# Reshaping a nanobody against a HigA family antidote protein

The starting design was a 126-residue nanobody that placed all three complementarity-determining regions (CDRs) against a largely helical patch of its target, a bacterial addiction module antidote protein of the HigA family.

Target sequence: MVDRYPSGKIHRPPTHPGAILREDTLPELGLSVTAFARGIHASRQSVHKILAEKKGITPEMALKIGKFLGNGPTLWLKMQQAYDLYRAERAIADELETIDACRGQ

Starting nanobody: QVQLVESGGGLVQAGDSLRLSCAASGRYTWIYDRGWFRQALGKEREFVAVISWDGDITYYTDSVKGRFTISRDNAKNTVYLQMNSLKPEDTAVYYCARPNGLSGYRSLLSGEYAYWGQGTQVTVSS

Predicted complex (target, then binder):
Amino acid sequence: MVDRYPSGKIHRPPTHPGAILREDTLPELGLSVTAFARGIHASRQSVHKILAEKKGITPEMALKIGKFLGNGPTLWLKMQQAYDLYRAERAIADELETIDACRGQ
Amino acid sequence: QVQLVESGGGLVQAGDSLRLSCAASGRYTWIYDRGWFRQALGKEREFVAVISWDGDITYYTDSVKGRFTISRDNAKNTVYLQMNSLKPEDTAVYYCARPNGLSGYRSLLSGEYAYWGQGTQVTVSS
């Protein structure tokens, strides 16, 4: 085995971007779920799932949220990616142990 | 509850260095940009430097470029301002600030900063 894949560097999952929206962003701006959903042209159900951390933020959704809030899509995408990577790493940990790095000697 | 606490100020001589620290509290302060501002006696508060939430982008006012360096340590939820080659003109109260929203890396957003520390005095004698 060439190198072990680093794991367990953080023993808790990265924050889901839905938690940021629910607990920080929407309250800070005084936005209701209804107003937010209208602003980003999404259904209340879709927004509720994101805020409940049941649904991820896609690139299209990140663009809508970023435009509406004025902070662009990058923060939302980076957070979603970190969350997804953490979960994927745990989900395929055993398989990752069987993949060898392709590098020189 | 967001609180910002500056430290590291003091009295130094021209040419000396100082490092200011801004410790932040609050659950999600790490996802915001953080800026340094300063206010000399009898003058308006002015922008000094800002660093993006992920550390990738920094921006400085012209008078401090090449002398000051902003950085952040997310593990400590702390932002630093390394001030080298200090001049008497750098004498001011230095404030750490966090913006209202998740946005912006530029000095023109200073009017949108909602959370401010109490400030730390930097005095540079000739």
């Amino acid at each position: 085995m060439v190198d072990r894949y680093p794991s367990g560097k953080i023993h808790r999952p990265p924050t889901h971007p839905g938690a940021i929206l629910r607990e920080d962003t929407l309250p800070e701006l005084g936005l209701s779920v209804t107003a937010f959903a209208r602003g980003i042209h999404a259904s209340r159900q879709s927004v509720h799932k994101i805020l409940a951390e049941k649904k991820g933020i896609t690139p299209e959704m990140a663009l809508k949220i970023g435009k509406f809030l004025g902070n662009g899509p990058t923060l939302w995408l980076k957070m979603q990616q970190a969350y997804d990577l953490y979960r994927a790493e745990r989900a395929i940990a055993d398989e990752l142990e069987t993949i060898d790095a392709c590098r020189g000697q | 509850q967001v609180q910002l606490v500056e430290s590291g100020g003091g009295l130094v001589q021209a040419g000396d260095s100082l490092r200011l620290s801004c410790a932040a509290s609050g659950r999600y302060t790490w996802i915001y940009d953080r800026g340094w501002f300063r206010q000399a006696l009898g003058k308006e508060r002015e922008f000094v430097a800002v660093i993006s939430w992920d550390g990738d982008i920094t921006y400085y006012t012209d008078s401090v470029k090449g002398r000051f360096t902003i950085s952040r340590d997310n593990a400590k939820n702390t932002v630093y301002l390394q001030m080298n080659s200090l001049k008497p003109e750098d004498t001011a109260v230095y404030y750490c600030a966090r913006p209202n929203g998740l946005s912006g890396y530029r000095s023109l957003l200073s009017g949108e900063y909602a959370y401010w520390g109490q400030g730390t005095q930097v005095t540079v004698s000739s």

Nothing here was measured; every structure and outcome is a computed prediction. Residues are numbered sequentially along each chain, without an antibody numbering scheme.

In the binder's CDR1, R27, Y28 and Y32 engaged target E23 and D24, while W30 lay against target M79. In CDR2, W53 rested on target L75 and K78, and D54 and D56 formed salt bridges with that lysine. In CDR3, R98 and Y115 held target E28, and L102 packed against target N71 and W76. Each variant below altered the baseline, meaning the best binder at that point.

## R27L/L102M

Binder R27 paired with target E23, and L102 lay against target N71 and W76. The binder with R27L/L102M was predicted to underperform the baseline. No reliable pose emerged. Leucine cannot form a salt bridge, which suggests one cause, but the flexible methionine may also have contributed.

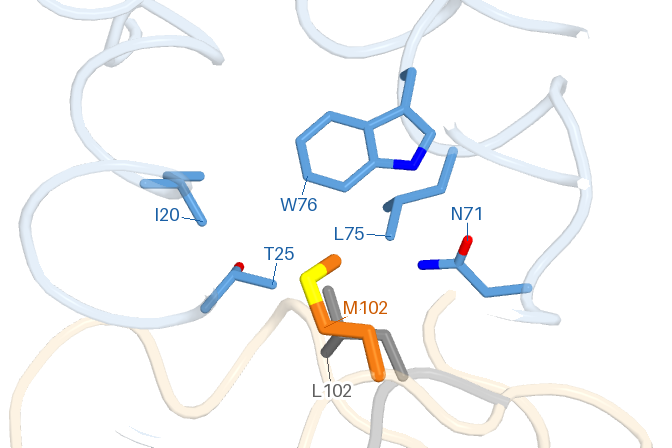
L102M, with the old side chain in gray, the new one in orange, and target residues including N71 and W76 in blue. These views use one predicted model apiece and draw its polar contacts as dashes; a bond that most other predictions lack is treated as absent in the text.

## W30M/W53F/L102T

These replacements touched every CDR: W30 met target M79, W53 met target L75 and K78, and L102 met target N71 and W76. Predicted binding went down, and the variant could not be placed with confidence. Shrinking three hydrophobic side chains at once probably sacrificed buried surface.

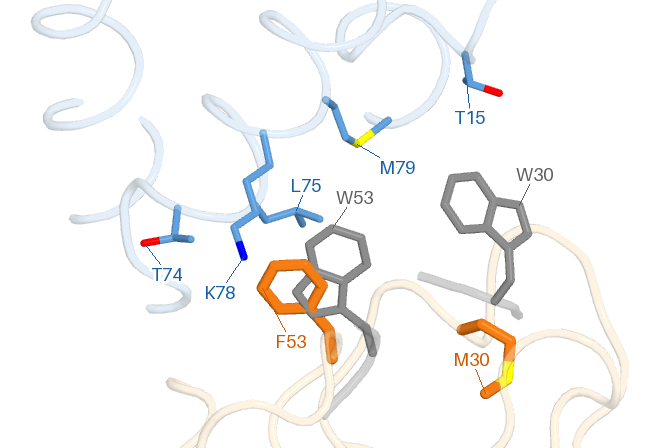
W53F and W30M beside target T74, L75, K78 and M79.

## Y28F/Y32M/D54I

Binder Y28 and Y32 hydrogen-bonded to target E23 and D24, respectively, and D54 paired with target K78. Replacing all three hurt predicted binding. The pose was uncertain, but none of the new side chains could reproduce those polar interactions, a plausible source of the loss.

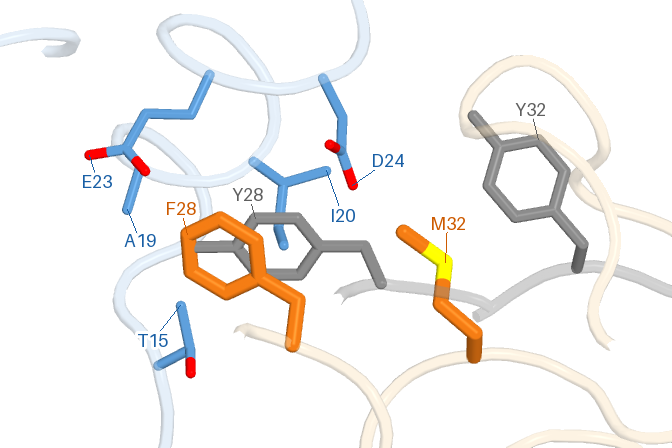
Y28F and Y32M near target I20, E23 and D24.

## N100R/G104L

In CDR3, N100 grazed target E28, while G104 had no lasting contact. The binder with N100R/G104L was predicted to outbind the baseline and took its place.

R100 lightly touched target E28 and L29, and L104 brushed target G70. Binder S103 now packed against G70, while D54 lost its salt bridge. Positive charge near an acidic helix may have helped, as may a stiffer loop without glycine; the two replacements were not separated.

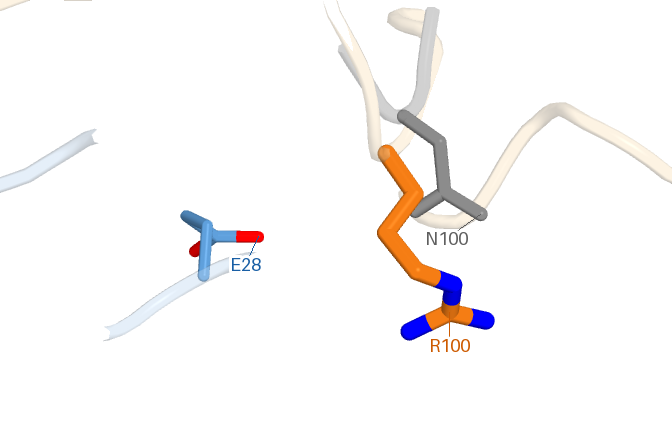
N100R beside target E28.

## Y28S/I31L

In this baseline, Y28 covered target T15, I20 and D24 and hydrogen-bonded to E23, while its CDR1 neighbor I31 met target I20 and L75. With Y28S/I31L, predicted binding fell sharply, leaving no dependable pose. Serine was probably too small to stand in for the ring, and leucine's different branching may have added to the cost.

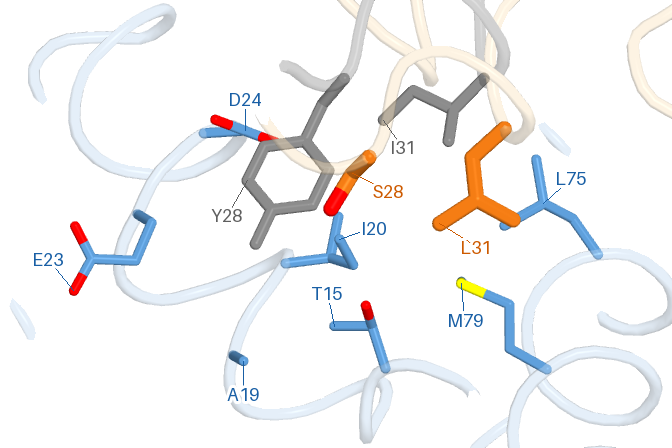
Y28S and I31L among target T15, I20, E23, D24 and L75.

## R100P/L102I/S103P

Within CDR3, R100 skimmed target E28 and L29, L102 met target N71 and W76, and S103 rested on target G70. The replacements badly hurt modelled binding.

The pose shifted. I102 met target L29 and N71, and P103 reached target I20, L75 and W76. Salt bridges to target K78 returned, but binder W30, I31 and W53 each lost packing. The prolines may have bent CDR3 in a way that unseated the other loops.

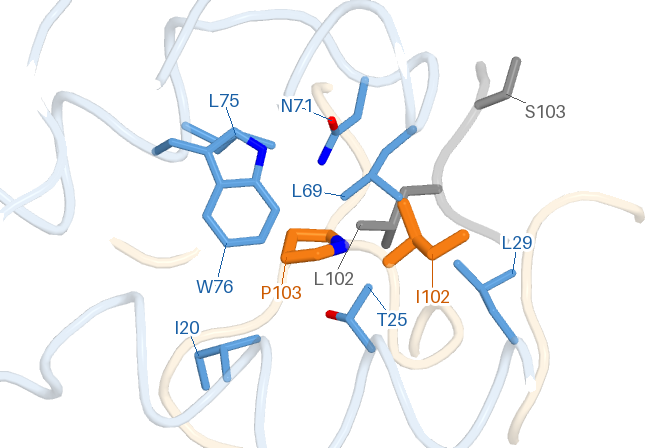
L102I and S103P with target I20, L29, N71, L75 and W76.

## W30S/I57S/S103G

Binder W30 covered target I20, L75 and M79, I57 in CDR2 had no stable contact, and S103 met target G70. The binder with W30S/I57S/S103G was expected to underperform the baseline.

Neither serine engaged the target steadily, G103 only grazed it, and binder R98 lost its salt bridge to target E28. Removing a large ring from a hydrophobic patch was a likely cause, though not an isolated one.

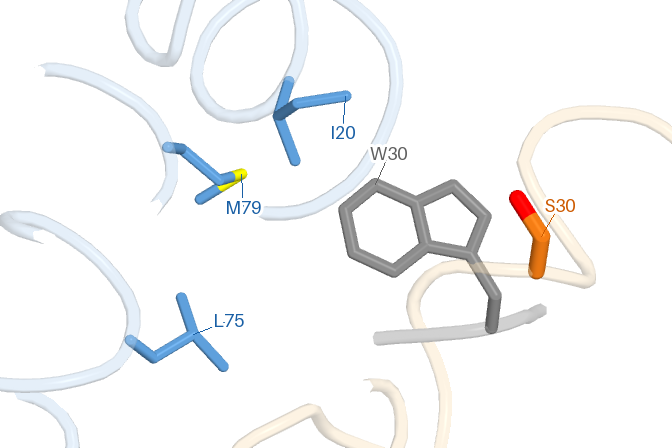
W30S opposite target I20, L75 and M79.

## D33S

D33, in CDR1, made no steady contact with the target. With serine there, predicted binding went up, and D33S was carried forward.

S33 made no steady contact either, although binder R100 now packed against target E28. The gain belonged to this replacement, but direct contacts did not explain it. Removing a negative charge may have eased the approach to the target's acidic helix.

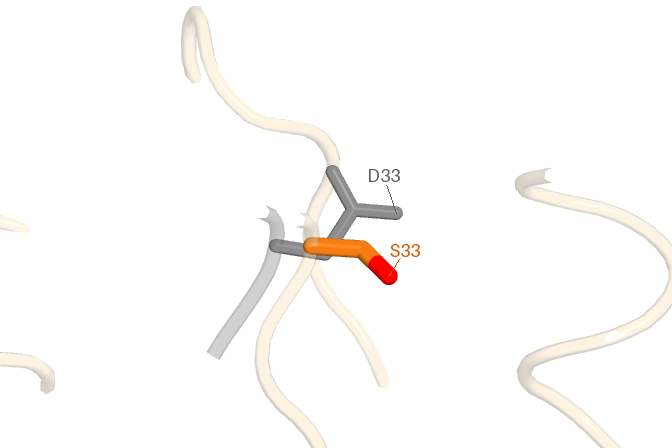
D33S, with no target residue close enough to be drawn.

## T29S/S103R

T29 in CDR1 had no regular partner, whereas S103 packed against target G70 and shared a backbone hydrogen bond with target L69. The pair left predicted binding essentially unchanged and was not kept. S29 remained uninvolved, and R103 merely brushed target L69 and G70, so the longer side chain apparently added little.

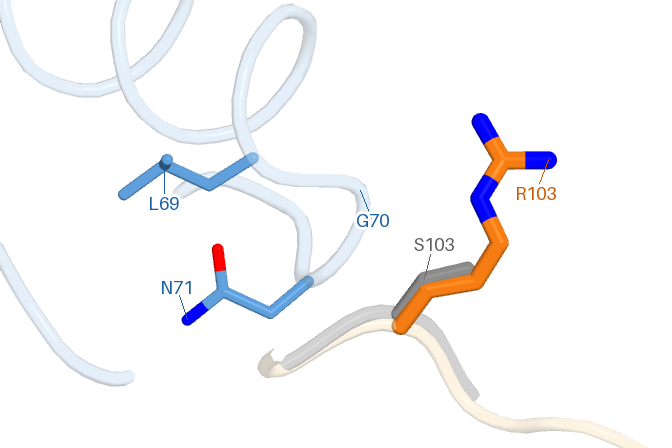
S103R beside target L69, G70 and N71.

## L102N/L104H

Binder L102 lay against target N71 and W76, and L104 grazed target G70. The binder with L102N/L104H was predicted to fall far short of the baseline.

H104 packed against G70, but N102 only skimmed target L69 and G70. Asparagine is close to leucine in size but polar, so lost hydrophobic packing was a reasonable explanation.

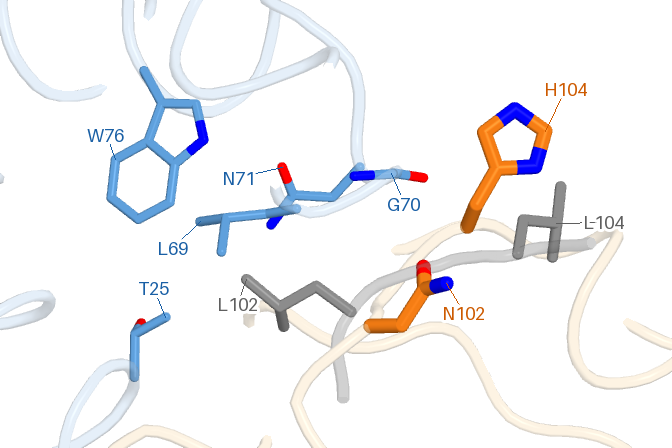
L102N and L104H near target L69, G70, N71 and W76.

## S103R/S107L/L109G

Of these CDR3 residues, only S103 steadily touched the target, at L69 and G70. With all three replaced, predicted binding rose, and this variant became the baseline.

R103 kept the backbone hydrogen bond to target L69. Binder L104 added one to target G70 and packed against N71, and binder Y105 settled on G70, although R100 loosened from target E28. L107 and G109 made no steady contact. Since S103R had brought no gain alongside T29S, these two may have helped indirectly by reshaping the loop.

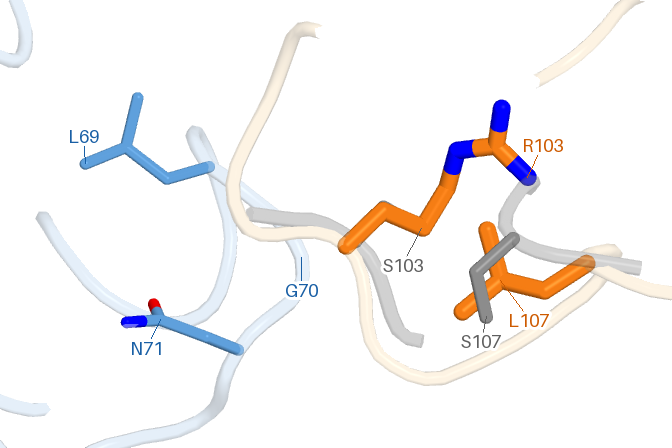
S103R and S107L with target L69, G70 and N71.

## L102F/Y115W

Binder L102 met target N71 and W76, while Y115 both packed against and hydrogen-bonded to target E28. Enlarging the two hurt predicted binding.

F102 met target T25, L69 and N71 but not W76, W115 lacked the hydrogen bond, and binder R103 lost its backbone bond. The ring at 102 may have displaced the adjoining backbone.

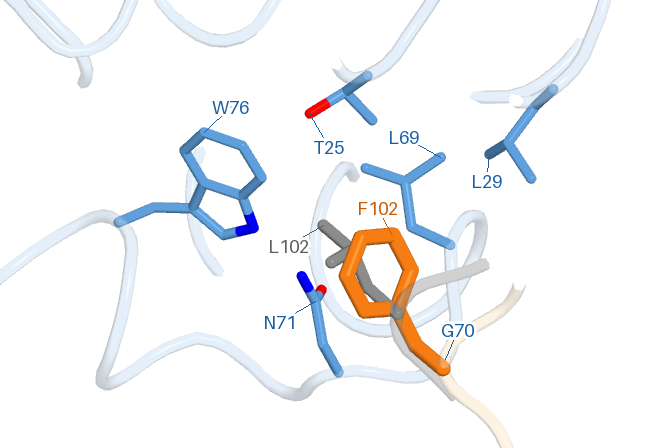
L102F among target T25, L69, N71 and W76.

## Y28F/L104Q

Binder Y28 lay on target I20, E23 and D24 and hydrogen-bonded to E23; L104 engaged target G70 and N71. The binder with Y28F/L104Q was computed to underperform the baseline.

Q104 preserved leucine's contacts, whereas F28 still packed on the helix but lost E23. This pointed toward the missing hydroxyl, although binder W53 and Y105 also lost packing.

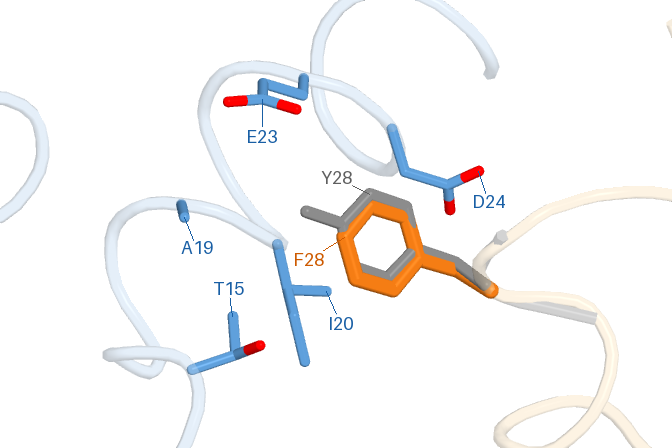
Y28F beside target T15, I20, E23 and D24.

## I31E/Y32F

In CDR1, I31 sat on target I20 and L75, and Y32 hydrogen-bonded to target D24. With I31E/Y32F, predicted binding dropped steeply, and no trustworthy pose was found. Glutamate probably suited neither the hydrophobic patch nor the acids nearby, and phenylalanine could not supply the hydrogen bond.

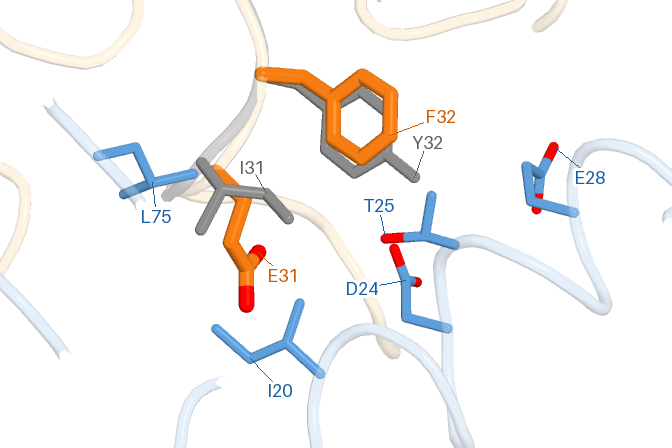
I31E and Y32F, laid onto the earlier design's pose, near target I20, D24 and L75.

## W30V/R100N/L104H

Binder W30 rested on target L75 and M79, R100 brushed target E28 and L29, and L104 engaged target G70 and N71. These replacements greatly weakened predicted binding.

N100 and H104 kept their predecessors' contacts, but V30 had no steady partner. The lost tryptophan was the most visible suspect, though removing the charge at 100 may also have mattered.

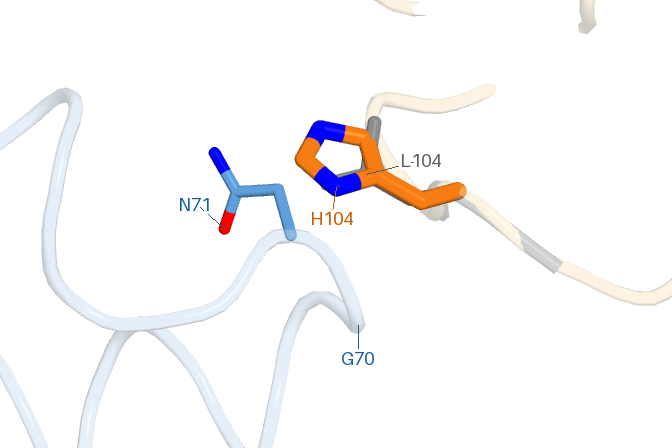
L104H beside target G70 and N71.

## Y32F/R100F

Binder Y32 packed against and hydrogen-bonded to target D24, while R100 lay at the edge of target E28 and L29. The binder with two phenylalanines was predicted to underperform the baseline.

F32 kept the packing without the bond, F100 only grazed E28, and binder Y115 lost its hold on that glutamate. The acidic surface appeared to prefer hydrogen-bond donors to plain rings.

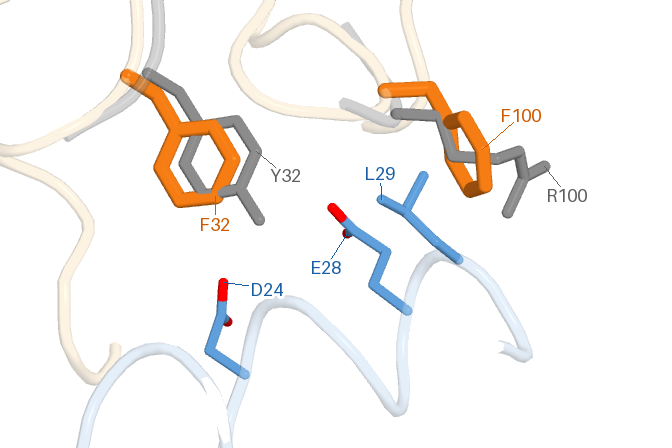
Y32F and R100F with target D24, E28 and L29.

## L102Y

Here only binder L102, packed against target N71 and W76, was replaced. Predicted binding went far down.

Y102 hydrogen-bonded to target T25 and packed against T25, L69 and N71, but left W76. Binder R103 lost its backbone bond, and W53 and Y105 lost packing. Tyrosine was probably too bulky for leucine's place, and its new bond did not repay the disturbance.

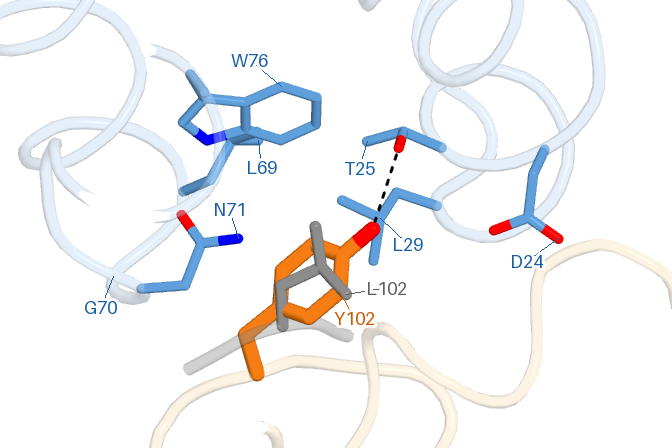
L102Y among target T25, L69, N71 and W76.

## L102Y/R103N

This variant combined the same tyrosine with a replacement of binder R103, whose backbone bonded to target L69. The pair severely hurt predicted binding. Y102 again reached target T25 rather than W76, and N103 rested on target G70 without the backbone bond. A smaller neighbor evidently did not compensate for the tyrosine.

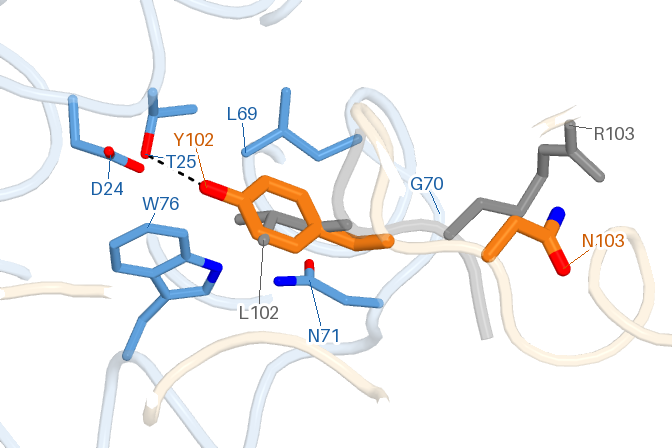
L102Y and R103N near target T25, L69, G70, N71 and W76.

## R98E/R100N

In CDR3, R98 formed a salt bridge with target E28, which R100 also touched lightly. The binder with R98E/R100N was predicted to underperform the baseline by a wide margin.

E98 had no steady contact, N100 only brushed E28, and the pose shifted, costing binder Y28, Y32 and R103 contacts. Removing two positive charges and adding a negative one likely turned attraction to the acidic helix into repulsion.

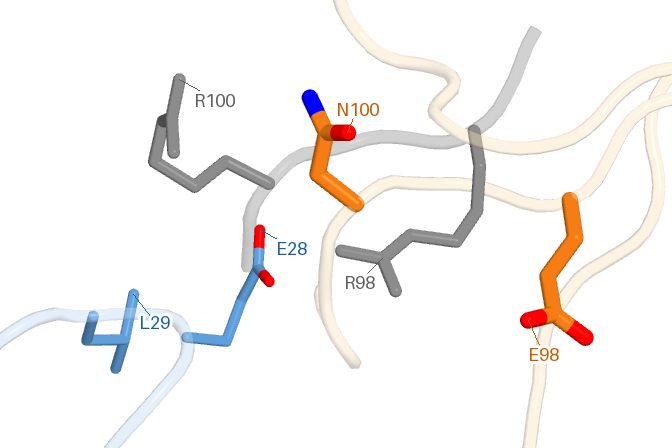
R100N and R98E opposite target E28 and L29.

## What the target wants from a binder

The best design overall carried D33S/N100R/S103R/G104L/S107L/L109G. It was predicted to bind far better than the starting nanobody, with a confidently modelled interface.

Final nanobody: QVQLVESGGGLVQAGDSLRLSCAASGRYTWIYSRGWFRQALGKEREFVAVISWDGDITYYTDSVKGRFTISRDNAKNTVYLQMNSLKPEDTAVYYCARPRGLRLYRLLGSGEYAYWGQGTQVTVSS

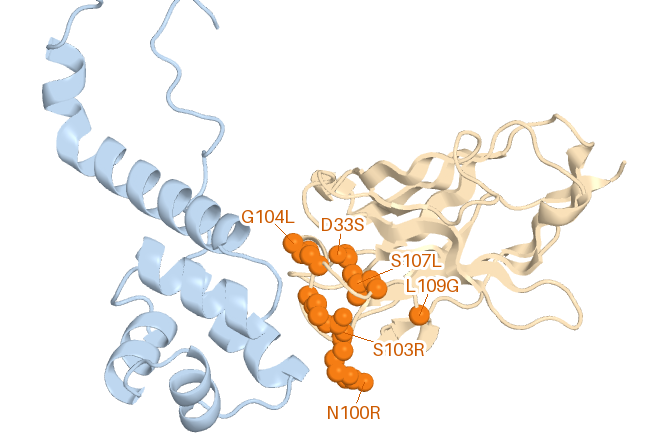
The whole final complex, with the target in pale blue, the binder in pale orange, and side chains that differ from the start as orange spheres.

Along the target's acidic helix, the predictions favored positive charges and hydroxyl-bearing rings: binder R27 and Y28 for target E23, Y32 for target D24, and R98 and Y115 for target E28, with R100 nearby. Over target I20, L75 and M79, they favored the large hydrophobic side chains of binder W30, I31 and W53. Most of these preferences were inferred from combined replacements.

At target N71 and W76, the predictions favored leucine at binder position 102. Every variant that replaced it fared worse, although only tyrosine was tested alone. Beside it, the favored CDR3 paired the backbone of residues 103 and 104 with target L69 and G70, suggesting that loop shape mattered there.

The predicted gains came from peripheral positions, including removal of the acid at binder position 33, and left the main contact residues in place. The changes to avoid, by the same predictions, were shrinking the hydrophobic anchors, stripping the tyrosine hydroxyls, putting rings or polar groups at 102 or prolines around it, and bringing negative charge toward the acidic helix.